Q: The site features a loop proline near the target's C-terminus, ringed by charged binder side chains. The target is a DUF985 domain-containing protein.

Target: MDAARLIEHLQLEPHIEGGFFRRSYTSSATSQAEISSLPGTAASRPAMSSIYYLLSNHSPTGFLHRNRSEIMHYWQGGGAIRYTLLLQDGSLRCAVLGPDLLAGQQLQLLAPANCWKASELIASHYDYGLISEAVCPGFDYQDHQLATPIDIQSQFSQHWPTLAHLVKALPHNENRP

Starting minibinder: SKEILDREAWIIEDALKRAHMALDVLADLMGGEAKRRLERLEDAVQDLHQEFMSAAWRIRKRL

The two are predicted to dock like this:
């Protein structure tokens, strides 16, 4: 089984953060969720949703992004995936999702609400790494934010040299198409 | 053709990235309601970018 076959069989599509995904389930049940700093607003969201998420050798990075929901990640197969979490207290946390528990890899990883998160496929004989994500409360685009350099440099500037490669690339410097 | 699609998709994605960056800069300069409006625009640009990528992917598969 390789990346191209998984993308076809699971009907995955490219994600703006990198990699490939498909939402596999969205609850019909709803919950009230805390939303942004907007005064007096609670928003209805699905109770949970889930996706498949795949990194491949051609798209090996899930670039830094943030979600208001908590996200539980489940390793599903292929290569191991390194996660970098930028926590609200300014600290960094790294973890590797994969099957080698004796080497300290994990089968599950919780990303807390509102942390910046990136993922990287670790090189192996697999050309893919596959996970599932459970999102609670369920996904809404208003809860998701792809990082810009300014977002990261404003709070994590001391780490910028090691984090820059995890921010989605800026446009080319040529401005006339 | 796939070559035309790829070229135009690159242009569109580049424009959306630039819009997102500019809105983020402006939102950081503002406070209150102005900041919140700019943040909503950032969200909309990001959502449009995702929708475009999905559409381009489906089109490319048919070419």
């Amino acid at each position: 089984m390789d990346a191209a076959r998984l993308i076809e069989h699971l009907q995955l599509e490219p994600h703006i953060e990198g990699g490939f995904f498909r939402r596999s389930y969205t609850s019909s049940a709803t919950s009230q969720a805390e939303i942004s700093s907007l005064p007096g607003t609670a928003a209805s969201r699905p109770a949970m949703s889930s996706i498949y998420y795949l990194l491949s050798n051609h798209s090996p990075t899930g670039f830094l992004h943030r979600n208001r929901s908590e996200i539980m990640h489940y390793w599903q197969g292929g290569g191991a995936i390194r996660y970098t979490l930028l926590l609200q207290d300014g600290s960094l946390r790294c973890a590797v999702l994969g099957p080698d528990l004796l080497a300290g890899q994990q089968l599950q990883l919780l990303a807390p609400a509102n942390c910046w998160k990136a993922s990287e496929l670790i090189a192996s004989h697999y050309d893919y790494g596959l996970i599932s994500e459970a999102v609670c409360p369920g996904f809404d685009y208003q809860d998701h934010q792809l990082a810009t350099p300014i977002d990261i440099q404003s709070q994590f500037s001391q780490h910028w040299p090691t984090l820059a490669h995890l921010v989605k690339a800026l446009p080319h410097n040529e401005n006339r198409p | 053709s796939k070559e035309i699609l790829d070229r135009e998709a690159w242009i569109i994605e580049d424009a959306l990235k630039r819009a997102h960056m500019a809105l983020d800069v402006l939102a950081d300069l503002m406070g209150g309601e102005a900041k919140r409006r700019l943040e909503r625009l950032e969200d909309a640009v990001q959502d449009l970018h995702q929708e475009f990528m999905s559409a381009a992917w489906r089109i490319r598969k048919r070419l």

How do they meet?

A: Binder helix 1 runs past that proline, Pro171, and the target's Leu146 to Ile150. Helix 2 covers the target's Glu13 to Phe21 and Tyr141 to Leu146. All structures and binding outcomes here are computed predictions, not experimental findings.

Q: Should Q46S + W57M be considered a gain-of-binding candidate?

A: No, it is predicted to lose much of its binding. On helix 2, Gln46 hydrogen-bonds to target His144 and the Leu146 backbone, while Trp57 lies against target Glu13, Pro14 and Phe20. Both replacements are smaller and may leave gaps, but no reliable placement emerges and neither can be blamed alone.

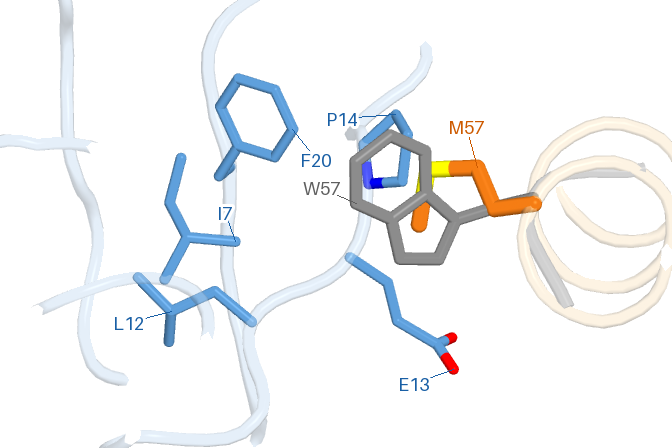
W57M overlaid on the earlier pose, with the old side chain gray, the new one orange, and target residues including Glu13, Pro14 and Phe20 blue. In every panel, a dashed line is a polar contact in that particular model; the discussion ignores those that don't recur across predictions.

Q: Would M21S + W57F hurt how this binder sticks?

A: Yes, it's predicted to hurt. Helix 1's Met21 rests on target Thr148, Pro149 and Leu170. Serine offers less nonpolar surface, as does phenylalanine in place of Trp57, though the candidate's uncertain pose leaves that explanation tentative.

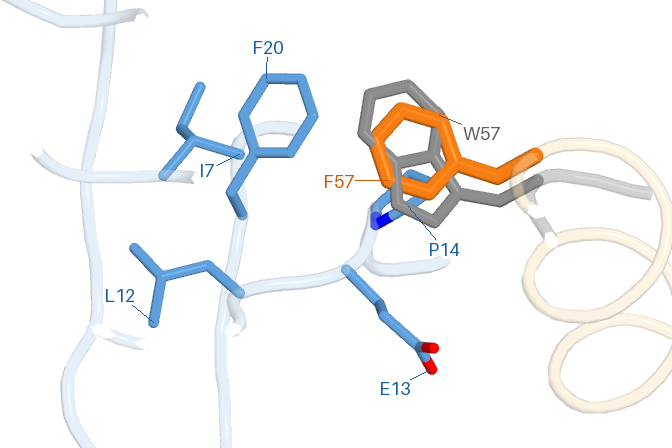
W57F beside target Glu13, Pro14 and Phe20.

Q: I'm worried H49Y might wreck binding. Should I be?

A: Yes, binding is predicted to worsen sharply. His49 on helix 2 touches target Ile16. The larger tyrosine may not fit against that loop, but there is no dependable pose to confirm it.

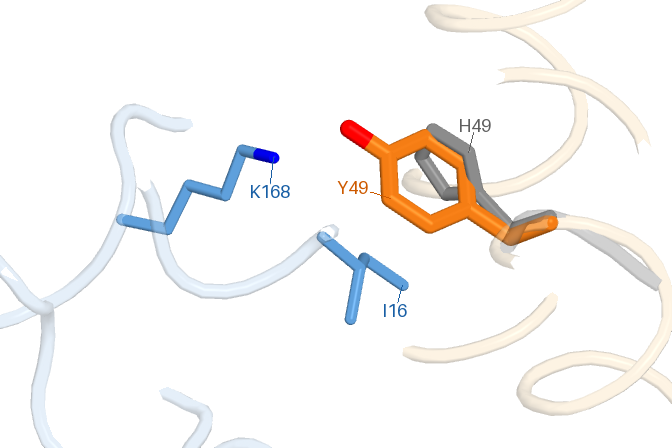
H49Y overlaid on the earlier pose, near target Ile16 and Lys168.

Q: Does I11T count as a gain of binding?

A: No, predicted binding is about the same. Helix 1's Ile11 has no lasting target contact. Threonine adds a hydrogen bond to target Arg176, perhaps worth little so near the chain's end.

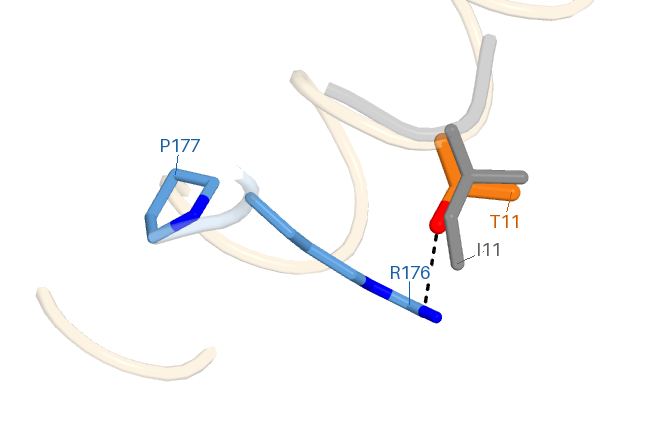
I11T with target Arg176 and Pro177.

Q: Would H20T + D47V hurt the binder's hold?

A: No, likely no real effect. Binder position 20 loses its contact with target Leu146, and binder Gln46 its hydrogen bonds to target His144. On helix 2, valine meets target Tyr141 as aspartate does. The contacts don't explain why the losses cost so little.

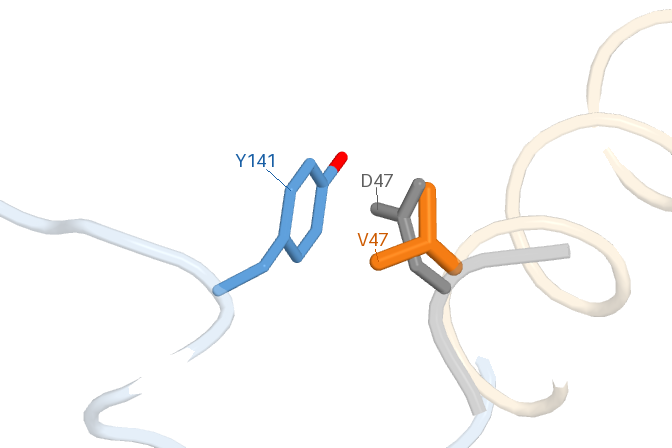
D47V next to target Tyr141.

Q: Should I worry about Q50M?

A: Yes, a large loss of binding is predicted. Helix 2's Gln50 hydrogen-bonds to the target backbone at Pro14 and Ile16 and leans on Phe21. Methionine lacks the amide for those bonds, a plausible cause, although the candidate cannot be placed reliably. The starting design remains the current lead.

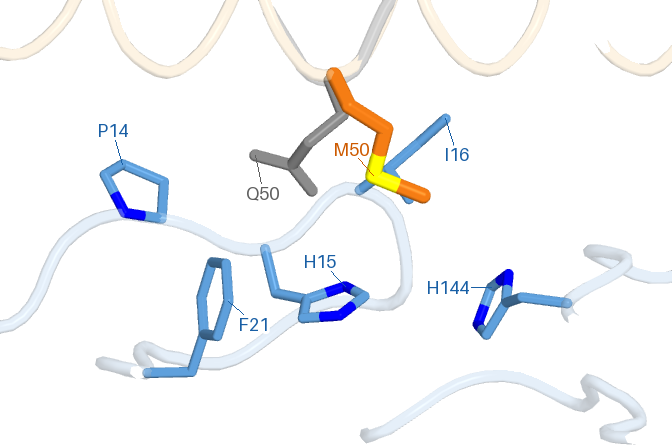
Q50M overlaid on the earlier pose, among target Pro14, Ile16 and Phe21.

Q: Is M21V + D28H a gain-of-binding candidate?

A: Yes, it gains predicted binding and becomes the current lead. On helix 1, valine keeps target Leu170 from methionine's broader footprint, while His28 settles against target Ile150, which aspartate only grazes. Removing a negative charge near target Asp151 may help, but the substitutions' contributions can't be separated.

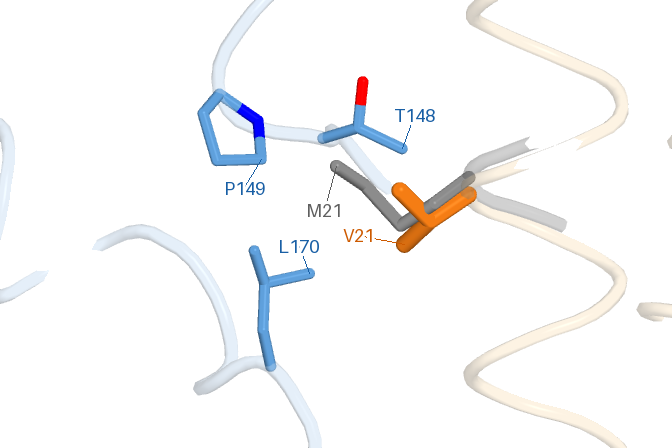
M21V with target Thr148, Pro149 and Leu170.

Q: Would K17H hurt binding?

A: No, it is expected to help, and it carries forward. Helix 1's Lys17 touches target Pro171; histidine instead lies against Lys168 and Leu170 and hydrogen-bonds to the Ala169 backbone. A compact polar ring may suit this lysine-bearing target loop better. Binder His20 also trades packing for a backbone hydrogen bond at target Leu146.

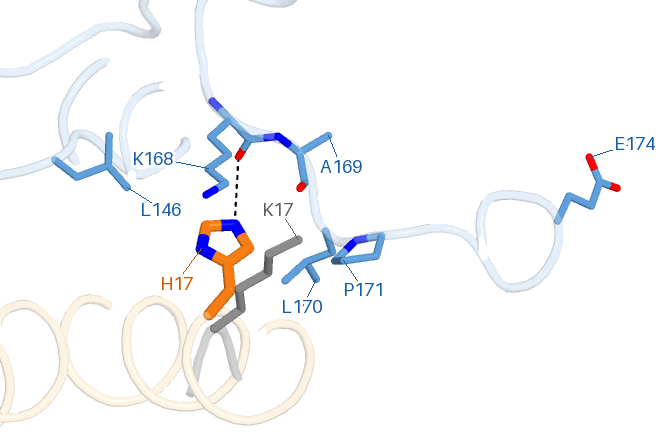
K17H beside target Lys168, Ala169, Leu170 and Pro171.

Q: I'm worried W10K + E42R might wreck binding. Should I be?

A: No, it is predicted to enhance it, making this the current lead. Binder position 10 gives up tryptophan's contacts with target Pro171, Arg176 and Pro177. On helix 2, arginine replaces a glutamate close to target Asp151 and reaches target Gln145. Relief of charge repulsion is plausible, though neither substitution is tested alone.

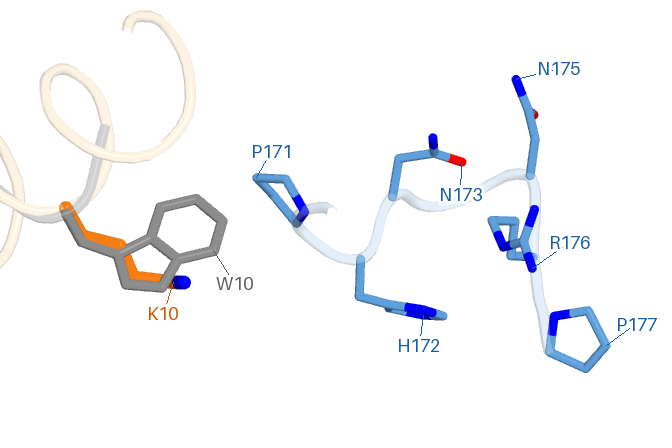
W10K near target Pro171, Arg176 and Pro177.

Q: Should R18M + R40A be considered a gain?

A: No, modelled binding is neutral. On helix 1, methionine keeps Arg18's packing against target Pro171 without its backbone hydrogen bond, suggesting that bond is dispensable. Binder position 40 has no persistent target contact either way.

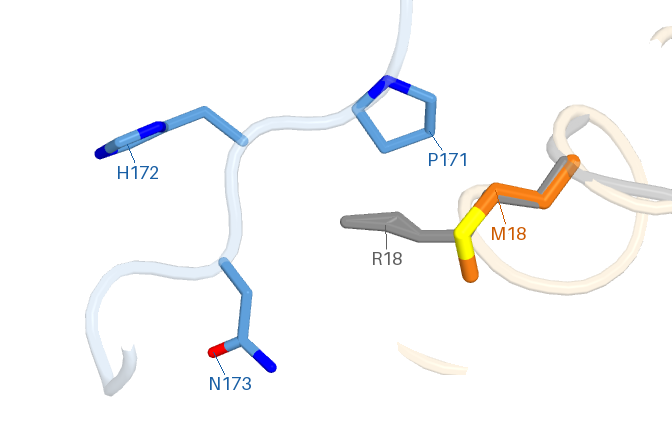
R18M with target Pro171, His172 and Asn173.

Q: Would D24Q + Q46K hurt how it sticks?

A: No, little effect is predicted. Binder Gln24 hydrogen-bonds to target Asp151 instead of Thr148 and removes a like-charge pairing, but binder His28 loses its own Asp151 bond. Lysine at 46, like glutamine, bonds to target His144. Gains and losses may cancel.

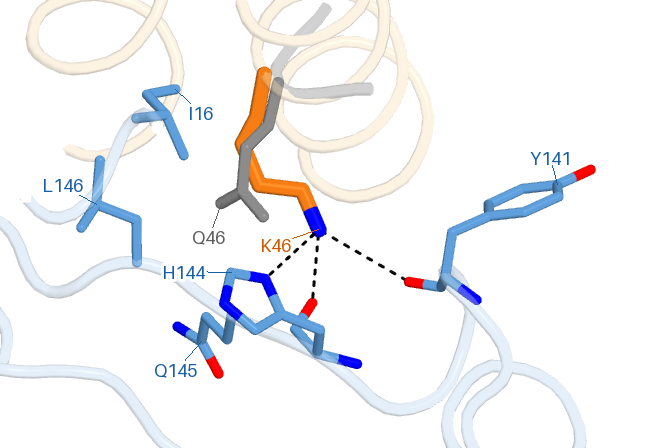
Q46K among target His144, Gln145 and Leu146.

Q: Should I worry that H17F + R18G wrecks binding?

A: No, it seems to leave predicted binding alone. Phenylalanine loses histidine's bond to target Ala169 but contacts target Leu146, Lys168 and Pro171. That packing may compensate for glycine, which drops arginine's hydrogen bond and merely brushes the proline.

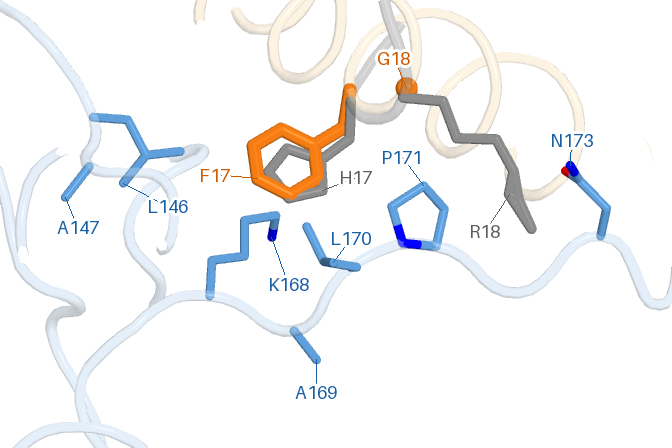
H17F + R18G beside target Leu146, Lys168, Ala169 and Pro171.

Q: Does D24L + R42S count as a gain of binding?

A: No, predicted binding falls steeply. Leucine still touches target Thr148 but cannot hydrogen-bond to it as aspartate does, and serine loses arginine's contact with target Gln145. Binder His28's bond to target Asp151 also goes. This patch may need polar partners, though either substitution could be responsible.

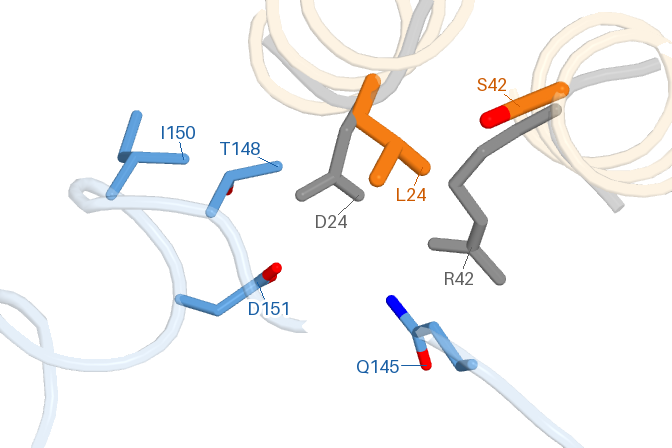
D24L + R42S with target Gln145, Thr148 and Asp151.

Q: Would R18N + Q46T hurt the binder's hold?

A: No, likely no real effect. Asparagine stays against target Pro171 without arginine's hydrogen bond. Threonine loses glutamine's bonds and only skims target Ile16 and His144. Added packing elsewhere, including binder Asp43 on target Tyr141, may compensate.

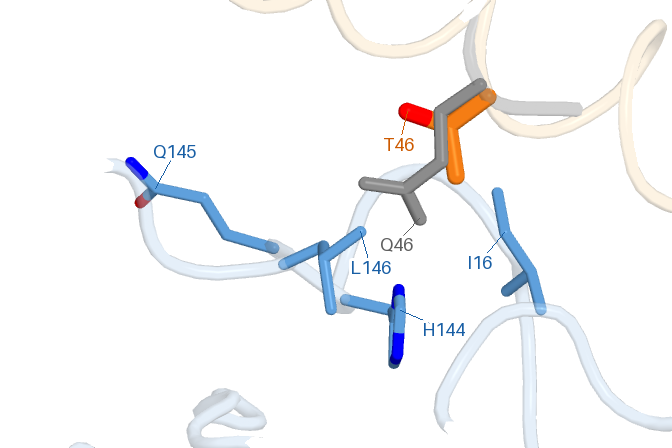
Q46T near target Ile16, His144, Gln145 and Leu146.

Q: I'm worried V21Y might wreck binding. Should I be?

A: No, predicted binding hardly moves. Tyrosine keeps valine's contacts with target Thr148 and Leu170 and adds Pro149, while binder His17 and His20 lose their bonds to the target backbone. The ring apparently fits, without net benefit.

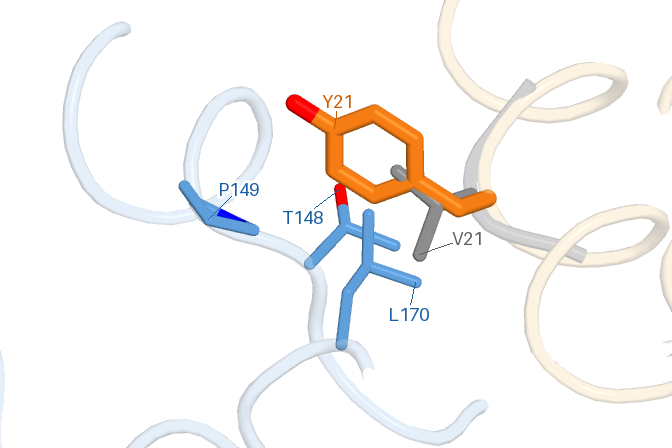
V21Y beside target Thr148, Pro149 and Leu170.

Q: Should D24K + H28F be considered a gain-of-binding candidate?

A: No, it is predicted to lose binding. Lysine swaps aspartate's bond to target Thr148 for a salt bridge with Asp151 and hydrogen bonds to Gln145 and the Leu146 backbone. However, phenylalanine loses histidine's hold on target Ile150 and Asp151, and binder His20 and Arg42 also lose interactions. Those losses may outweigh the new charge pair.

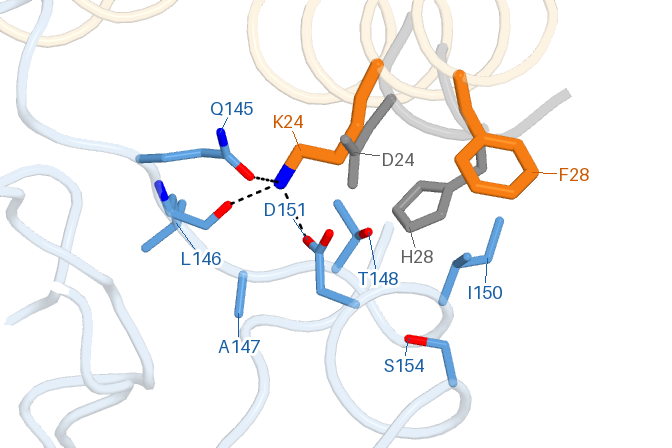
D24K + H28F with target Gln145, Thr148, Ile150 and Asp151.

Q: Which candidate comes out best overall?

A: The one carrying W10K + K17H + M21V + D28H + E42R. It is predicted to bind far better than the start, with a confidently modelled interface.

Its sequence: SKEILDREAKIIEDALHRAHVALDVLAHLMGGEAKRRLERLRDAVQDLHQEFMSAAWRIRKRL

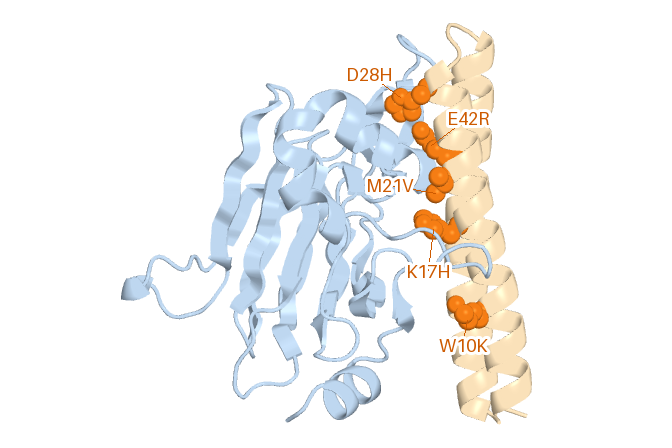
The whole final complex, with the target pale blue, the binder pale orange and side chains that differ from the start as orange spheres.

Q: So what does this target want from a binder?

A: On helix 2, the predictions favor Gln50's amide against the target's Pro14 and Ile16 backbone, and His49 beside Ile16. They also support a large ring at binder Trp57, although it only changes alongside other substitutions. Binder Met53 covers the same target stretch, and Ser54 and Arg58 engage target Glu13, all untested.

On helix 1, they favor a ring at 17 against the target's Lys168 to Pro171 loop, a hydrophobic side chain at 21 on target Leu170, and His28 at target Ile150 and Asp151. Aspartate or glutamine at binder 24 and arginine at 42 appear to suit the nearby polar patch. Binder positions 18 and 46 accept several side chains.

They argue against tyrosine at 49, methionine at 50 and, from paired substitutions only, shrinking Trp57 or putting nonpolar residues at 24 or 28. An added hydrogen bond or salt bridge does not by itself ensure better predicted binding.